User: What surface does this minibinder cover on its target, an XRE family transcriptional regulator from Pseudomonadota?

Target: MSFGLYIRQRRIEMGYGLNEFSGRIGISPAYWSRVERGIEKAPRDELIEKTAALLGMSVDELFLQAARLPPDMQKELPQVVSLYRRFNSSARP

Starting binder: NEEEEEEEKRDKVELLQLIRDYMRNEAMIRKKYGNSPEAERLLANLDAVYDAKVAERNARRAARQ

The predicted pose of the binder on its target:
């Protein structure tokens, strides 16, 4: 499922109209409509964080849907990569 | 398959959360105890705790086979 469709479905589930949601995160409804329709790329990190907060979503889940690492993990990327490799190698006893 | 896709996404989220929680705990130990022998003992225990958590995650993934 695309990022835009994923967000649109969750927004509708939470009962937000496009104009109301856009107003709460501080962005134009026209821009957000294009994001939800997949015409725009996934928005900047700050908007993803605001969206997750407003829609009651996991920040990690939403960043994964956008094919990005959360900003806090990007700051510590060598550590994250090391732990990812370690935890995945432990997946086989 | 959309159901399989959602399960894989949840599994990836769980892994990221394990990584974040480990990093946070390690940083707290280093902030409080520095590079002391007590810090090294606590980090060894943290490693053991997270190895167990990873094993539990892997068992749940295998059971969904």

Expert: Its two helices cover a mostly helical surface, where a hydrophobic patch is bordered by charged residues. The structures and outcomes here are all computed, with no experiment behind them.

User: Each candidate modifies the best design so far. In the binder's first helix, L15 rests on target Y84 and F87, and Q17 grazes S58 and D60. Are L to F at position 15 and Q to S at position 17 worth it?

Expert: Not for binding; no change is expected, so the starting design stays. F15 adds target N88 and S17 grazes D60, but binder L18 loses F87, perhaps cancelling any gain.

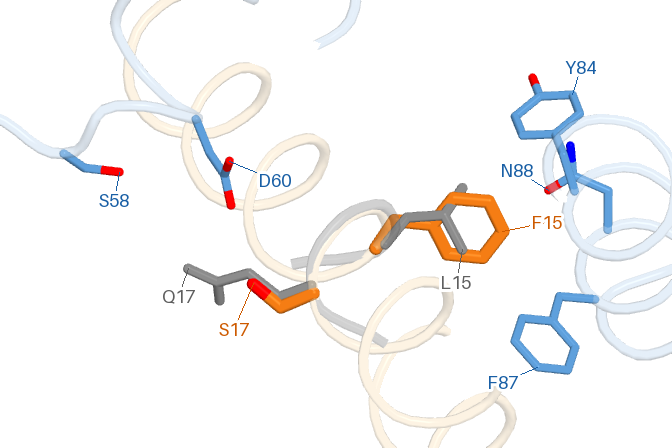
Replacements at 15 and 17 (old gray, new orange) beside target D60, Y84, F87 and N88 (blue). Each close-up shows one of several predicted models, with close polar atoms joined by dashes; the text follows the consensus of the predictions, so the two can differ.

User: Binder I19 nestles among target M73, V80, L83, Y84 and F87. True or false: I to N at position 19, with Q to N at position 17, weakens binding.

Expert: True, predicted binding is far weaker, and no reliable pose emerges. A polar amide probably suits that hydrophobic patch poorly, though neither replacement is isolated.

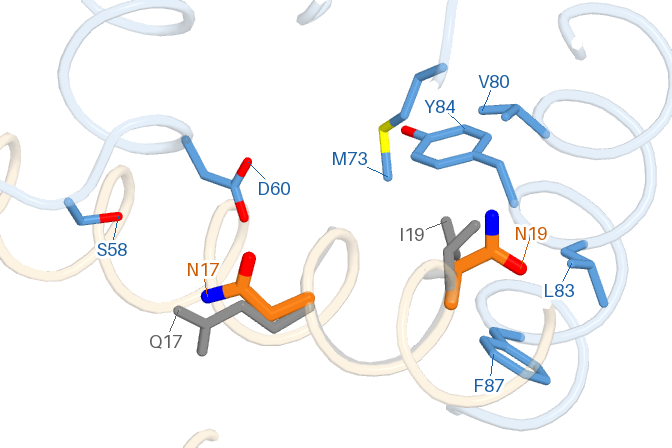
N17 and N19, laid onto the earlier pose, near target D60, M73, V80 and F87.

User: Binder K9 salt-bridges target E61 and hydrogen-bonds to Q65. Up, down or flat after K to I at position 9?

Expert: Up, in the prediction, so I9 is kept. It packs against both residues, and binder E5 gains a hydrogen bond to the target's M1 backbone. Snug packing may matter more than charge here.

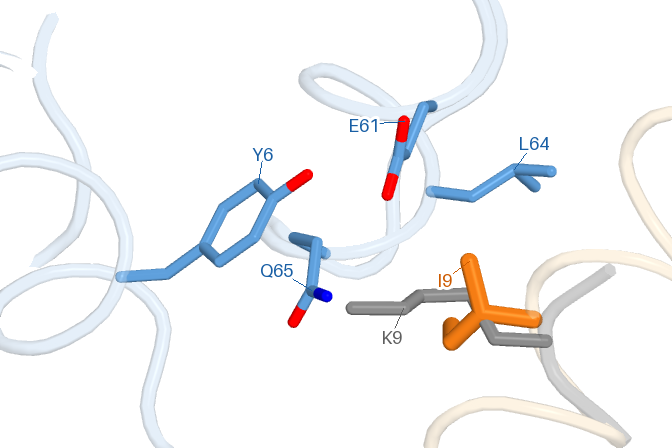
K to I at position 9, with target E61, L64 and Q65.

User: Binder V13 contacts target D60, E61 and L64, while N58, in the second helix, contacts A91. How do V to A at position 13 and N to H at position 58 change binding?

Expert: They boost predicted binding, and both carry forward. Each only skims the target, but binder E2 gains M1 and binder L16 gains L69. The smaller alanine may let the helix settle, though either replacement could be responsible.

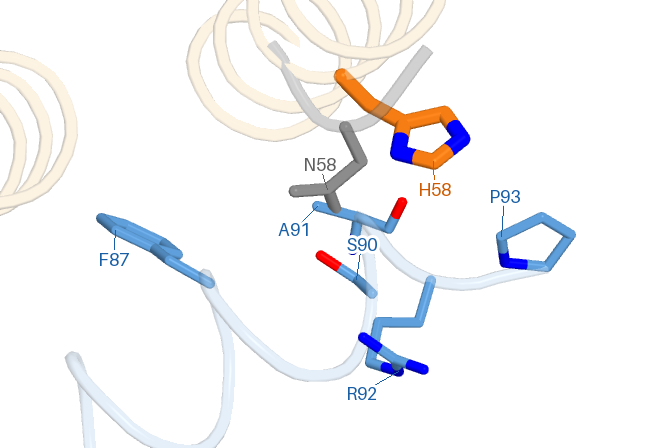
N to H at position 58, with target F87, A91 and R92.

User: Binder E6 brushes target M1, and R10 brushes E61. Tighter, looser or the same with E to Q at position 6 and R to A at position 10?

Expert: About the same, as modelled, so neither is kept. Q6 meets target Y6 and hydrogen-bonds to Q65; the contacts don't explain why no gain follows.

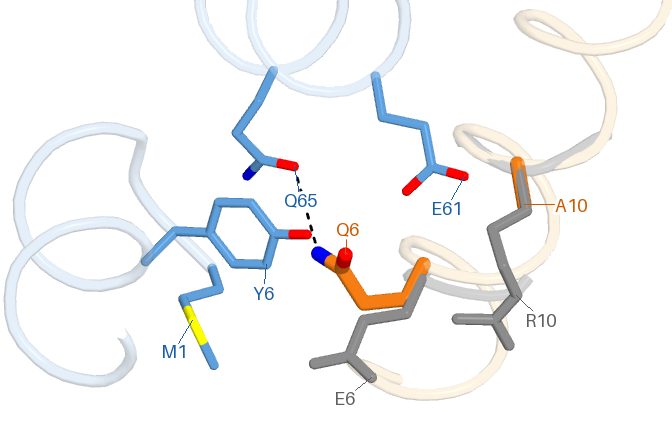
Replacements at 6 and 10, with target M1, Y6, E61 and Q65.

User: Binder R20 forms salt bridges with target D60 and D72. Is R to I at position 20 worth it?

Expert: Probably not; binding is predicted to fall sharply. I20 touches D60 and M73 but cannot balance two negative charges, the likely cost.

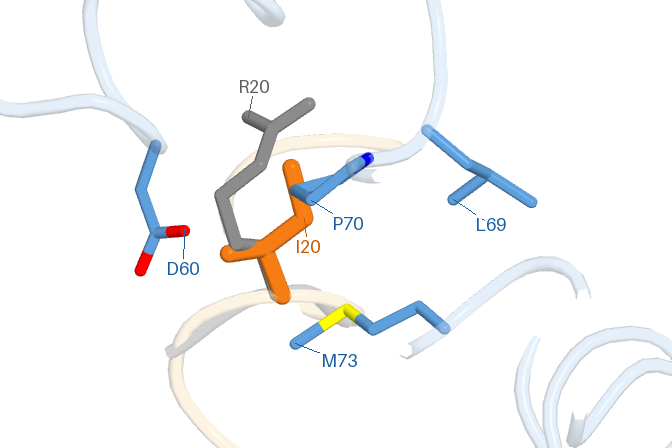
R to I at position 20 near target D60 and M73, with the old binder laid onto the new pose.

User: Binder E2 touches target M1, and M23 lies against E76, Q79, V80 and L83. True or false: E to R at position 2 plus M to R at position 23 weakens binding.

Expert: True, this candidate is predicted to be weaker. R2 still touches M1, while R23 salt-bridges E76 but loses V80. Lost hydrophobic packing may outweigh the new charge pair.

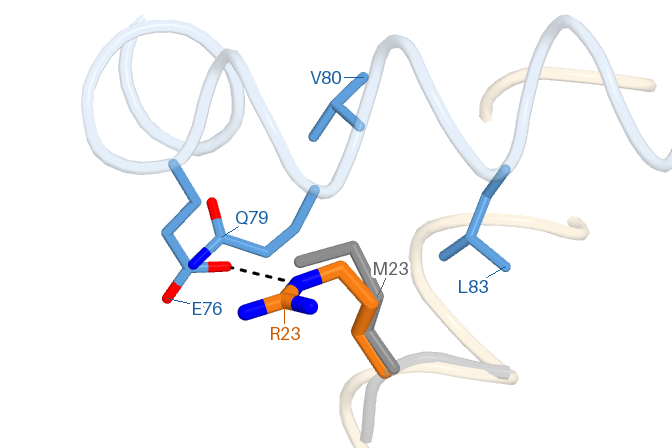
M to R at position 23, with target E76, Q79, V80 and L83.

User: Up, down or flat after R to M at position 20, replacing the bridge between the target's aspartates?

Expert: Far down, by prediction. M20 contacts target D60, P70 and M73, and binder R24 now pairs with D60. A long, flexible side chain apparently cannot substitute for arginine's charge.

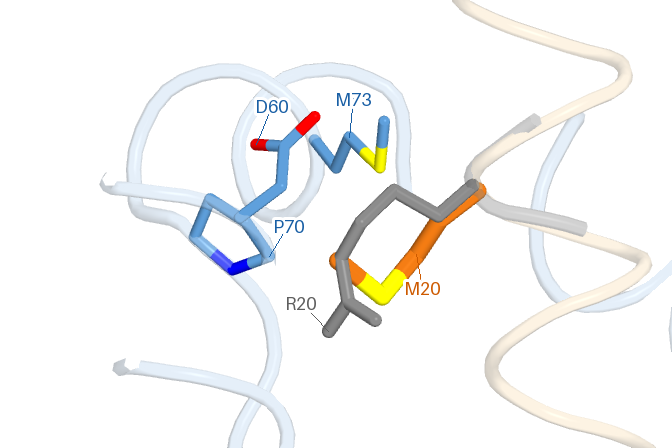
R to M at position 20 near target D60, P70 and M73, with the old binder laid onto the new pose.

User: Binder I9 now sits against target E61 and L64, and V54 against F87. What do I to F at position 9 and V to E at position 54 do?

Expert: They severely erode predicted binding. F9 adds Q65 and E54 retains F87, but binder contacts with target M1 and L69 are lost. The ring may displace the helix, or the acid may sit poorly beside F87.

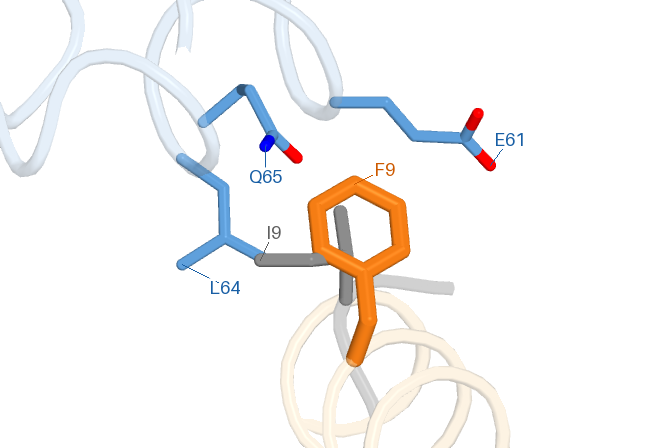
I to F at position 9, with target E61, L64 and Q65.

User: Binder D47 pairs with target R86, as R20 does with the aspartates. What's the verdict on R to N at position 20 with D to E at position 47?

Expert: Much looser, as computed, with no dependable pose. Glutamate preserves the charge at 47, so losing arginine is the likelier cause.

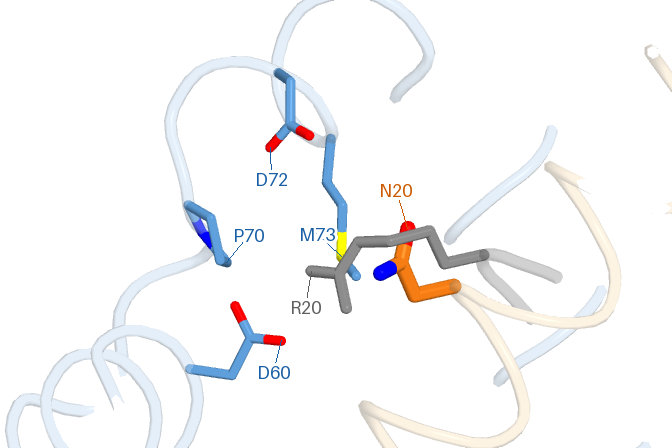
R to N at position 20, with target D60, D72 and M73.

User: At those same salt bridges, are R to Y at position 20 and D to Y at position 47 worth it?

Expert: Probably not; a steep drop is predicted. Y20 hydrogen-bonds to target D60 and touches L64, P70 and M73, while Y47 leans on R86. Extra packing seemingly cannot repay the lost charge pairs.

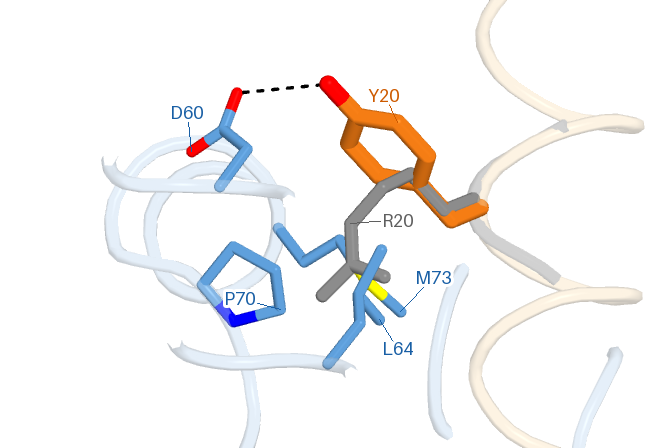
R to Y at position 20 near target D60, L64 and M73, with the old binder laid onto the new pose.

User: Binder A13 skims target D60, E61 and L64, and D47 pairs with R86. True or false: A to S at position 13 plus D to Q at position 47 weakens binding.

Expert: True, and greatly, in the prediction. S13 makes only light contact. Q47 still touches R86, but both its salt bridge and binder D51's are gone, which plausibly explains the loss.

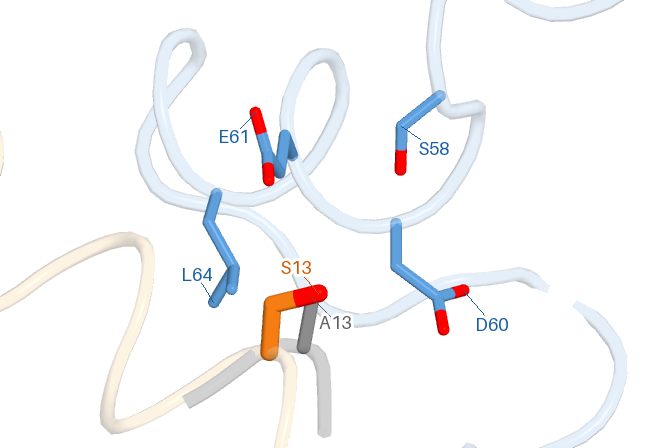
A to S at position 13, with target S58, D60, E61 and L64.

User: Binder E6 brushes target M1, and R57 has no lasting target contact. Up, down or flat after E to Q at position 6 and R to Y at position 57?

Expert: Up, as modelled, and both are kept. Q6 again meets target Y6 and hydrogen-bonds to Q65, while Y57 finds no steady partner. Q6 brings no gain when paired with A10, so these contacts alone don't explain the improvement.

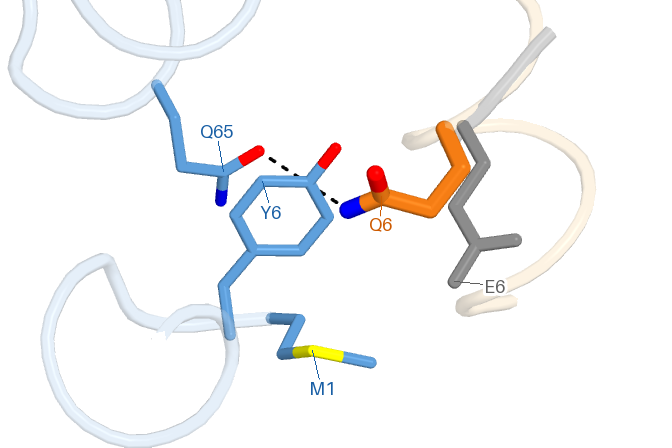
E to Q at position 6, with target M1, Y6 and Q65.

User: Binder E26 hydrogen-bonds to target Q79, and A48 makes no stable target contact. How do E to K at position 26 and A to R at position 48 affect binding?

Expert: They leave predicted binding about as is, and neither is kept. K26 only grazes Q79, and R48 stays unengaged. A new hydrogen bond from binder Y22 to target R86 may compensate.

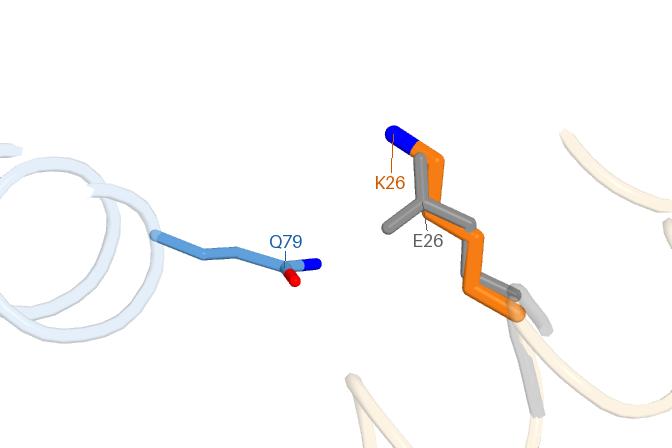
E to K at position 26, with target Q79.

User: Binder I9 contacts target E61 and L64; R20 now touches M73 besides its aspartates. Your verdict on I to H at position 9 and R to H at position 20?

Expert: Far looser, by prediction. H9 hydrogen-bonds to target Q65 while binder Q6 loses that bond. H20 hydrogen-bonds to both aspartates, but mostly neutral histidine probably cannot match arginine's salt bridges.

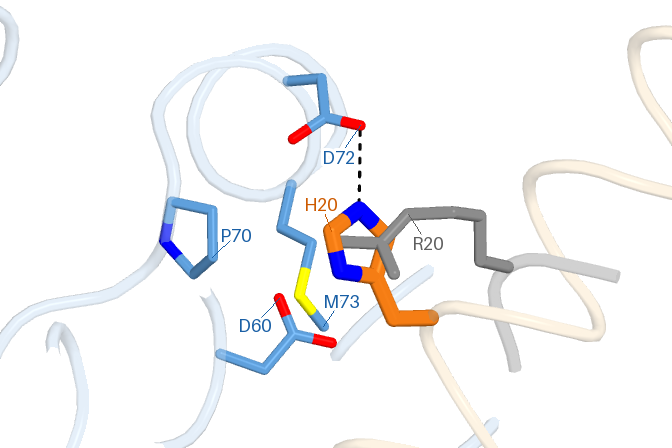
R to H at position 20, with target D60, P70, D72 and M73.

User: Binder H58 now hydrogen-bonds to the target's F87 backbone and touches N88, while I9 lies on E61 and L64. Are I to E at position 9 and H to R at position 58 worth it?

Expert: Probably not; a large loss is expected, and the pose is uncertain. E9 may repel target E61, though R58 could also contribute.

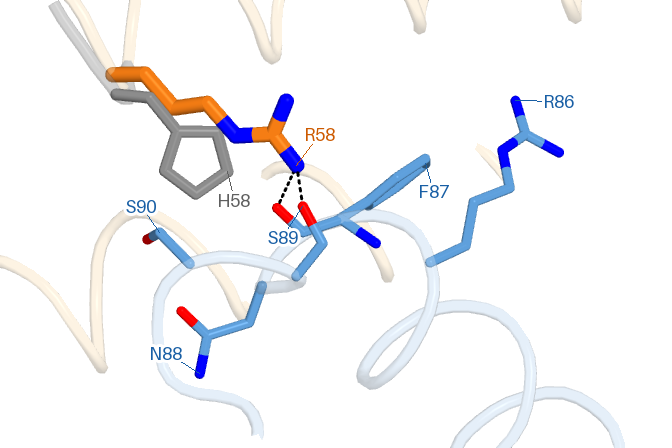
H to R at position 58, with target F87, N88 and S90.

User: Binder K12 just reaches target L64. True or false: K to L at position 12 weakens binding.

Expert: False; predicted binding barely shifts, so K12 stays. L12 packs against L64, but binder L16 loses target P70, possibly an even trade.

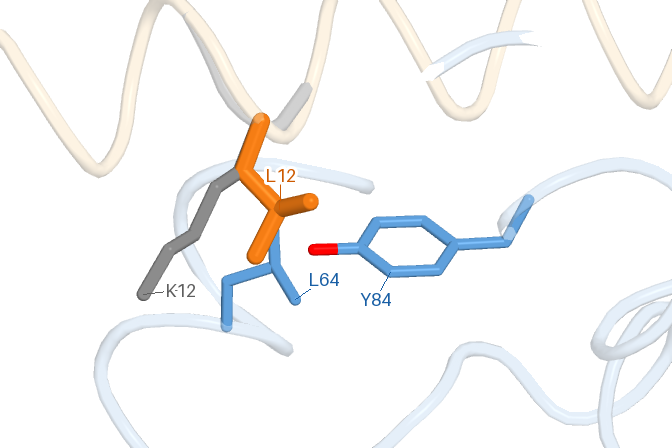
K to L at position 12, with target L64 and Y84.

User: Which design comes out best, and what does this target want?

Expert: The best carries Q6, I9, A13, Y57 and H58, and is predicted to bind far better than the start.

Its sequence: NEEEEQEEIRDKAELLQLIRDYMRNEAMIRKKYGNSPEAERLLANLDAVYDAKVAEYHARRAARQ

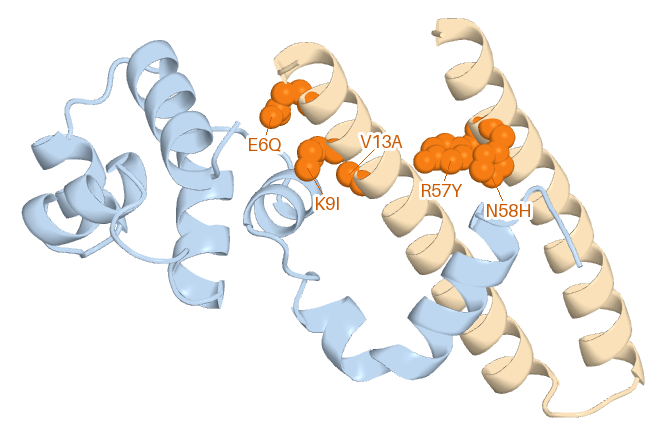
The final complex, with the target pale blue, the binder pale orange and the changed side chains as orange spheres.

The predictions favor a hydrophobic binder face: L15, L16, L18, I19, Y22 and M23 cover the target's patch from L64 and M73 to F87, with Y50 and V54 also on F87. They favor matched charges around it, above all binder R20 against target D60 and D72, and probably binder D47 and D51 against R86. Elsewhere on the binder they favor isoleucine at 9 and, with less certain individual credit, glutamine at 6, alanine at 13, tyrosine at 57 and histidine at 58.

They argue most clearly against replacing R20, which is costly in every candidate that does so. Paired replacements also caution against polar or charged residues at 19, 23 and 54, rings or acids at 9, and losing the negative charge at 47.